User: A tryptophan sits on a strand at this site, among loops rich in glycine and proline. It belongs to the target, a WYL domain-containing protein from Alphaproteobacteria: MPSVTFEAFRQAIVSKKQIVCTYHGLIREVCPHTLGYNQAGGEQALVFQFAGQSSKGLPPGGEWRCLDLSQVNSVSARDGQWHTAPNHSLPQTCVARVTAEVSH

The starting design is a helical minibinder of 72 residues: MSEEERLERYRRIARRIAKKYNIPVTEEDIEGVAKYALEYLEDENVNPPYVIEDALHRNDLRGYLRKLGLIR

Predicted structure:
């Protein structure tokens, strides 16, 4: 049964909402793009982090992150500008078994 | 995977992408992009291709890398 966090991320993907959450004790502002499971069966999301904190720093303009959803807390969704980078031809390696992905 | 092994992996990815899109790069550019990925990826086993591809497509890649202190 998917977690409450997984369902919140699914709804944000469907509605193209921003997510604000705490991950590894740091507040993150992200646009979730891909949701599913890693190869070990853990809940995983590929997100574009456009603001907030990062343990290694966040470069100007943001960067892709792979979130282990079991370590995500304090999730809230909000309206806002959609932040992304162009999708690329190379496969992503964050989410092995995709259950939801942002559309158009 | 050691830091040096990760860096070499990122160099190979950068060269492959630059060749695929005919992006003119020097070896210093490749090294800078690889170091960018090493510095800013929080999960080292996920999405190097996305991060590297985005970096290589910047309008002023060298200026960006220099501002970050990753190349001269």

How do they meet?

Reply: The binder's third helix lies against the target's Trp64, its second helix against Pro59, and the loop between them near Arg28. All structures and binding effects here come from prediction, not measurement. Each variant is compared with the baseline, the best design so far.

User: What about E39L with E42S? The binder's Glu39 grazes the target's Lys56, while Glu42 pairs with Arg28, hydrogen-bonds to Ser54 and Ser55, and rests against Arg65.

Reply: Predicted binding is weaker, and no reliable pose emerges. Serine lacks glutamate's charge and reach, a likely cost, though either substitution could contribute.

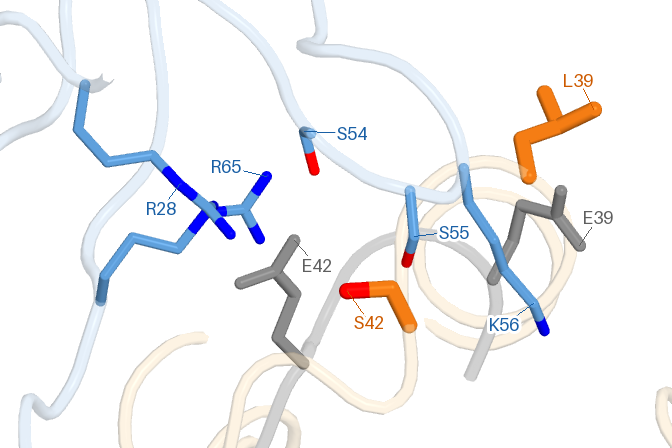
E42S and E39L near the target's Arg28, Lys56 and Arg65, with old side chains gray, new ones orange and target residues blue. Here and below, any dashes link polar atoms that lie close in one sampled model; only those that persist from model to model count as bonds in the text.

User: And V51Y with E53N? On the third helix, Val51 touches the target's Glu63, and Glu53 its His88.

Reply: This is a poorer predicted binder, with an uncertain placement. Tyrosine may crowd the site, but its effect cannot be separated from the asparagine's.

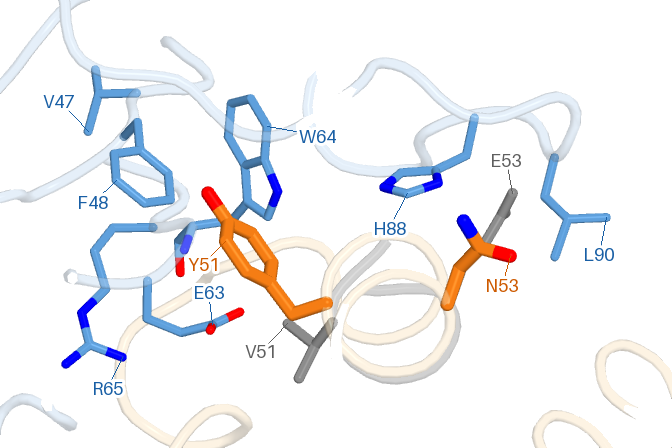
V51Y and E53N laid onto the earlier pose, near the target's Glu63, Trp64 and His88.

User: E39K reverses the charge of the second-helix residue grazing the target's Lys56. What happens?

Reply: The substitution is computed to be favorable and enters the baseline. Lys39 still only brushes Lys56, so direct contact does not explain the gain. Elsewhere, the binder's Val46 and Tyr50 gain packing on the target's Trp64 and Pro91, respectively.

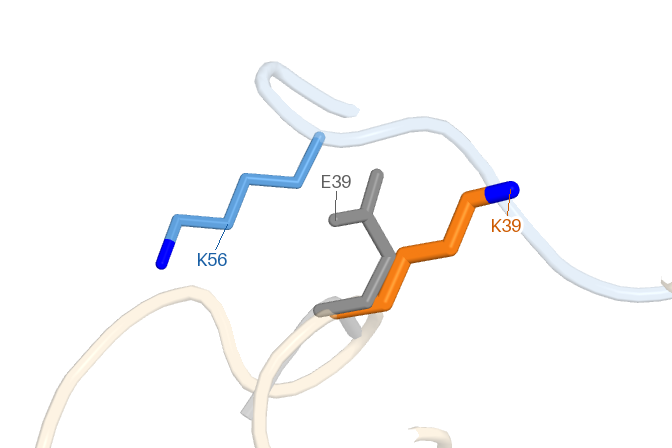
E39K beside the target's Lys56.

User: How about K20E with P49Y? Lys20, on the first helix, and Pro49, on the third, both skim the target's Leu90.

Reply: The pair is superior by the score, and both are kept. Glu20 has no lasting contact, while Tyr49 packs against Leu90. The binder's Tyr50 gains a hydrogen bond to the target's Gln92 backbone, though Tyr21 loses one to Ser89. Covering the hydrophobic leucine plausibly helps, but neither substitution is tested alone.

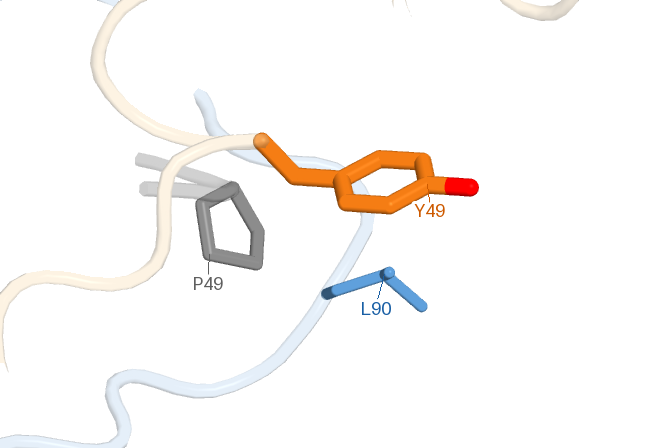
P49Y beside the target's Leu90.

User: V46G removes a loop side chain that lies against the target's Trp64, Arg65 and Cys66. What follows?

Reply: Predicted binding is weaker. Gly46 makes a backbone hydrogen bond to the target's Thr93, which probably cannot repay the lost packing and added flexibility.

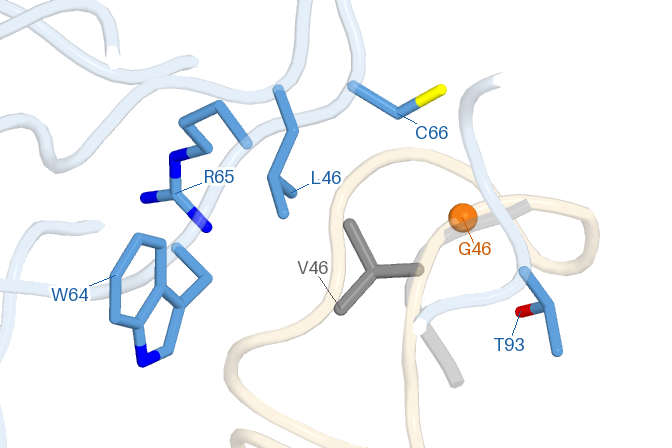
V46G near the target's Trp64, Arg65, Cys66 and Thr93.

User: What of Y40H with E53D? Tyr40, on the second helix, covers the target's Gly57, Leu58 and Pro59, and its backbone bonds to Arg65. Glu53 now touches His88 and hydrogen-bonds to Ser89.

Reply: The variant is a much poorer predicted binder and finds no dependable pose. Both side chains shrink, so each may fall short of its partners.

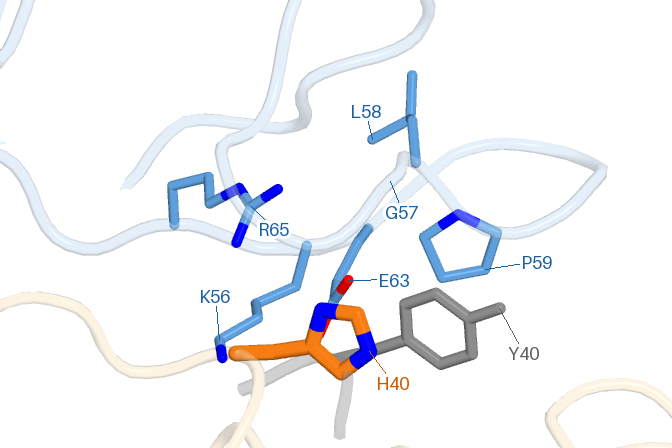
Y40H near the target's Gly57, Leu58, Pro59 and Arg65.

User: Does R62D matter? The binder's Arg62 is in a loop with no persistent target contact.

Reply: It is computed to be unfavorable. Asp62 makes no lasting contact either, yet the binder's Asn47 and Tyr50 lose hydrogen bonds to the target's backbone. The cause is unclear and presumably indirect.

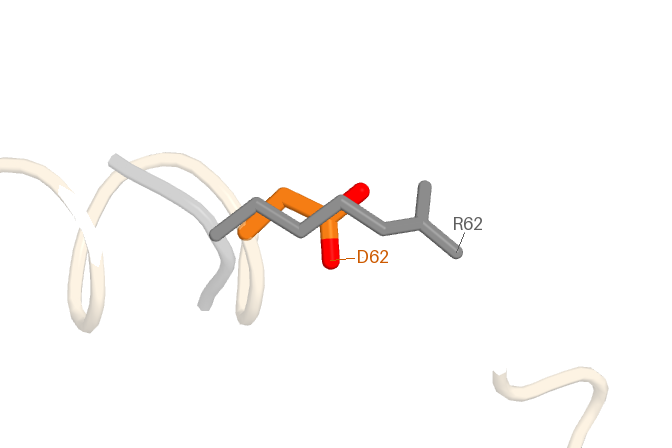
R62D, with no target residue close enough to draw.

User: And K39H with E53R? Lys39 brushes the target's Lys56, and Glu53 engages its His88 and Ser89.

Reply: That variant is inferior by the score. His39 remains peripheral, while Arg53 only skims the target's Leu90 and Pro91. Losing the glutamate's hydrogen bonds may contribute, even though the binder's Asp54 picks up Ser89.

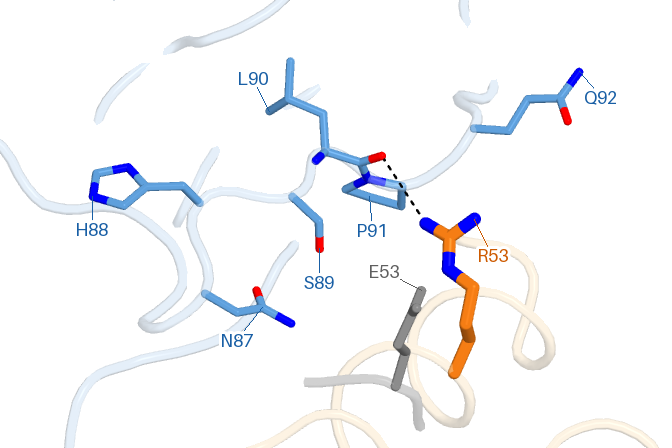
E53R near the target's His88, Ser89, Leu90 and Pro91.

User: What comes of N45W with V51Y? The loop residue Asn45 touches the target's Cys66 and bonds through its backbone to Thr93 and Cys94. Val51 rests on the target's Glu63.

Reply: Predicted binding is far weaker, with no trustworthy pose. Both variants containing Tyr51 lose their placement, which suggests limited room there, although the bulky tryptophan could also interfere.

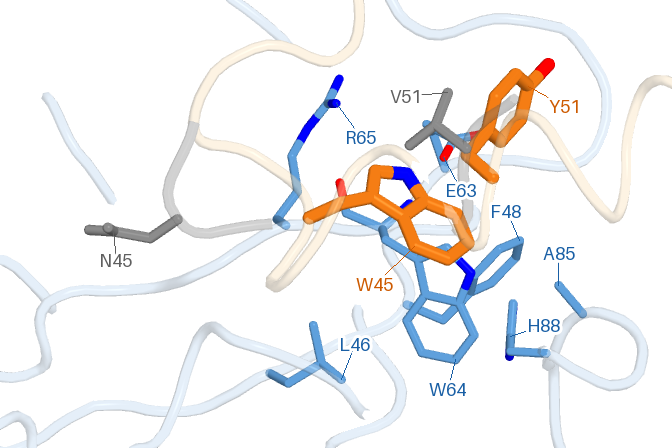
N45W and V51Y laid onto the earlier pose, near the target's Glu63, Trp64 and Arg65.

User: Y40M with N45R replaces the ring on the target's Gly57 to Pro59 and the asparagine beside its Cys66. How does it fare?

Reply: It is far inferior by the score, and the binder docks differently. Met40 moves to the target's Thr93 and Cys94, and Arg45 to its Trp64 and Asn87. The original residues may help fix the orientation.

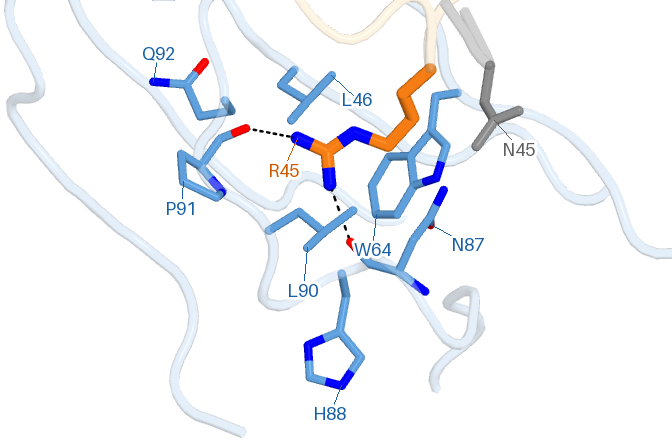
N45R with the old binder laid onto the new pose, near the target's Trp64 and Asn87.

User: How about E42Q with Y64W? Glu42 now forms salt bridges with the target's Arg28 and Arg65. The binder's Tyr64, on the fourth helix, touches the target's Pro60 and bonds to its backbone.

Reply: The pair is computed to be strongly unfavorable. Gln42 just rests against the target's Lys56, and the binder's new tryptophan has no stable contact. Glutamine has glutamate's length without its charge, so the lost salt bridges are a likely cause, alongside the lost Pro60 contact.

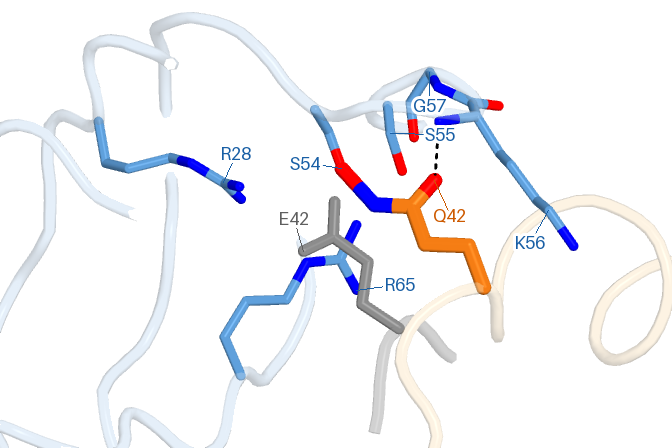
E42Q near the target's Arg28, Lys56 and Arg65.

User: And E42Y with E53Q? These replace the glutamates facing the target's arginines and its Ser89.

Reply: This is a poorer predicted binder, and its pose shifts. Tyr42 hardly reaches the target's Lys56, or Gln53 its Leu90. The binder's Glu44 takes over bonding to Arg28 and Ser54, suggesting that this patch attracts a carboxylate.

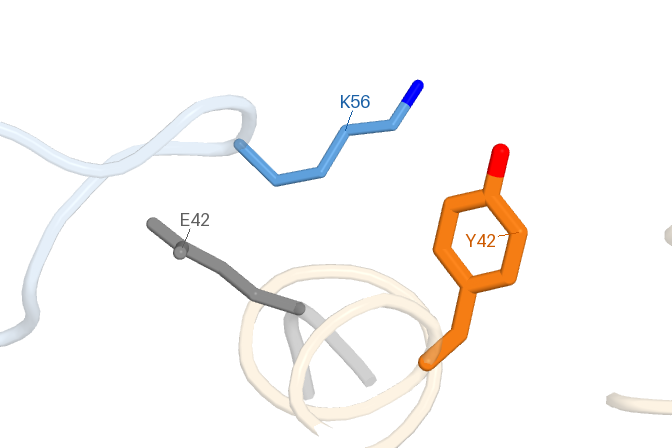
E42Y with the old binder laid onto the new pose, beside the target's Lys56.

User: Y50F removes only a hydroxyl. Tyr50 nestles against the target's Trp64, His88, Pro91 and Gln92, and hydrogen-bonds to the Gln92 backbone. Is there an effect?

Reply: Predicted binding is weaker. Phe50 keeps the same packing partners but cannot make the hydrogen bond, so the hydroxyl appears to contribute.

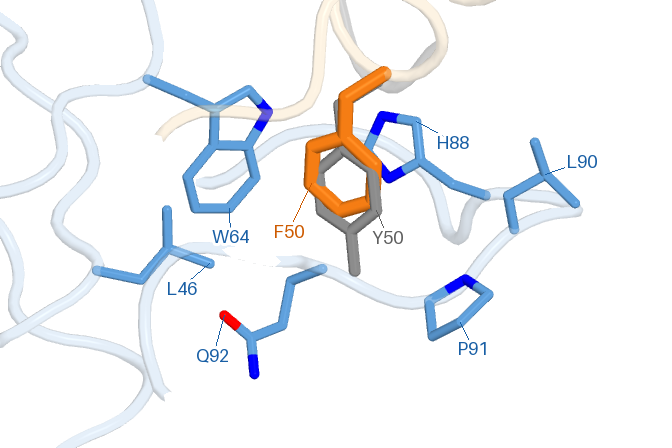
Y50F among the target's Trp64, His88, Pro91 and Gln92.

User: What about N47L with L61N? Asn47, early in the third helix, hydrogen-bonds with the target's Pro91 and Thr93. The loop residue Leu61 has no regular target contact.

Reply: This is a much better predicted binder, and both substitutions join the baseline. Leu47 settles against the target's Leu46, Trp64, Arg65 and Cys66, while Asn61 stays off the interface. Burying that largely nonpolar strand surface probably outweighs the hydrogen bonds lost at binder positions 45 and 47, though Asn61 may help indirectly.

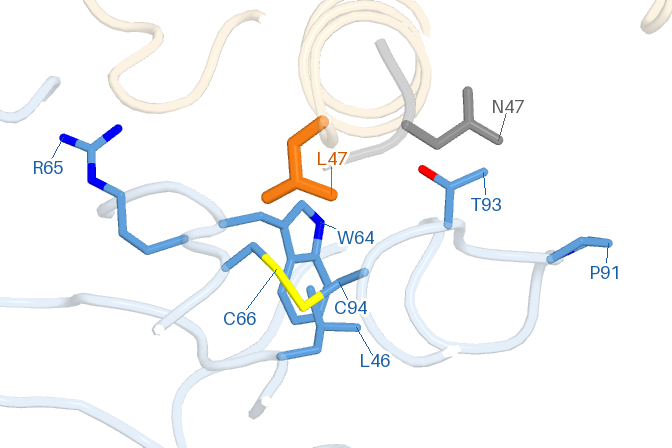
N47L near the target's Leu46, Trp64, Arg65 and Cys66.

User: And L41Q with E53D? The loop residue Leu41 skims the target's Lys56 and Arg65. Glu53 now hydrogen-bonds to Asn87 and touches Leu90.

Reply: The variant is far inferior by the score. Gln41 remains marginal, Asp53 rests on the target's His88 instead, and the binder's Leu47 loses the target's Leu46 and Trp64. Aspartate may be too short, consistent with the earlier E53D variant, but neither isolates it.

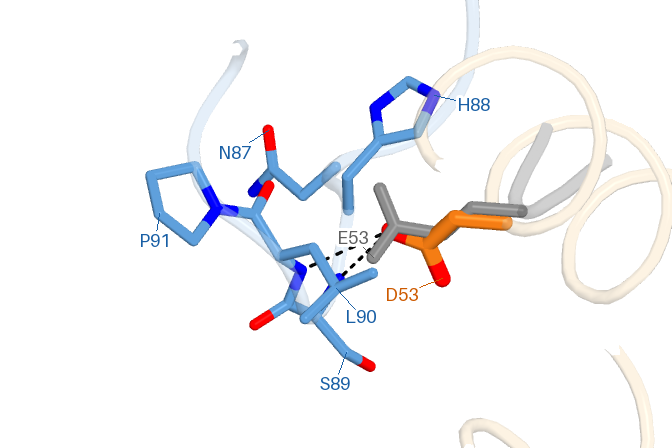
E53D near the target's Asn87, His88 and Leu90.

User: L47Y with L68F puts rings in place of the leucine beside the target's Trp64 and a fourth-helix leucine on its Pro60. What is the result?

Reply: Predicted binding is much weaker, and the pose is unresolved. Either ring could be too bulky where leucine fits.

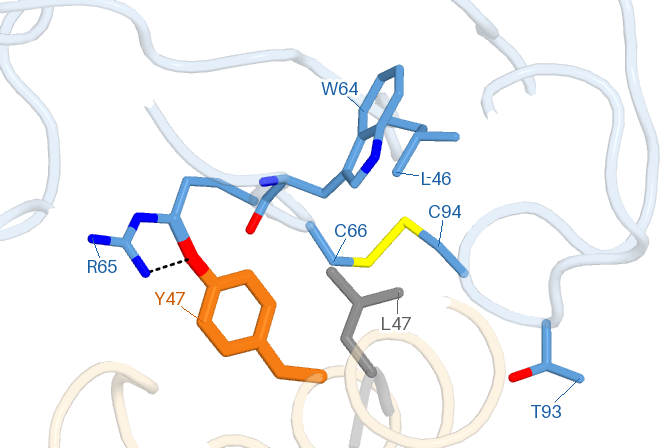
L47Y near the target's Leu46, Trp64 and Cys66.

User: What does Y40I do? Tyr40 still covers the target's Gly57, Leu58 and Pro59.

Reply: It is computed to be highly unfavorable, leaving no convincing pose. Hydrophobicity alone seems insufficient. Together with the histidine and methionine variants, this suggests that the target's loop suits a broad, flat ring.

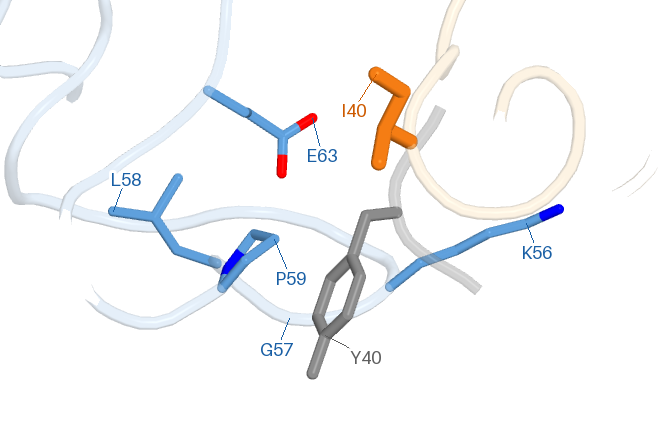
Y40I near the target's Gly57, Leu58 and Pro59.

User: Which design is best overall?

Reply: The one carrying K20E, E39K, N47L, P49Y and L61N, a far better predicted binder than the start, with a confidently modelled interface: MSEEERLERYRRIARRIAKEYNIPVTEEDIEGVAKYALKYLEDENVLPYYVIEDALHRNDNRGYLRKLGLIR

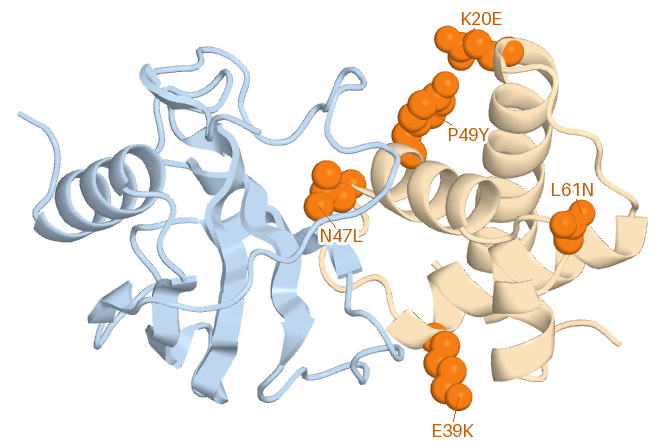
The final complex, with the target pale blue, the binder pale orange and side chains that differ from the start as orange spheres.

User: What does this target want from a binder?

Reply: The predictions favor nonpolar packing on its strands, with leucine at binder position 47 against the target's Leu46 and Trp64, and valine at 46 beside Cys66. They favor tyrosine at 40 to cover the target's Gly57 to Pro59, and at 50 to pack by Trp64 and hydrogen-bond to the neighboring loop's backbone.

On evidence from paired substitutions, they also favor glutamate at 42 for the target's Arg28 and Arg65, glutamate at 53 to reach its Asn87 loop, and tyrosine at 49. Away from the main contacts, lysine is preferred to glutamate at 39, and arginine to aspartate at 62.

The predictions argue against glycine at 46, losing the ring at 40 and removing the hydroxyl at 50. More tentatively, they disfavor neutralizing 42, shortening 53 and placing bulky rings at 47 or 51.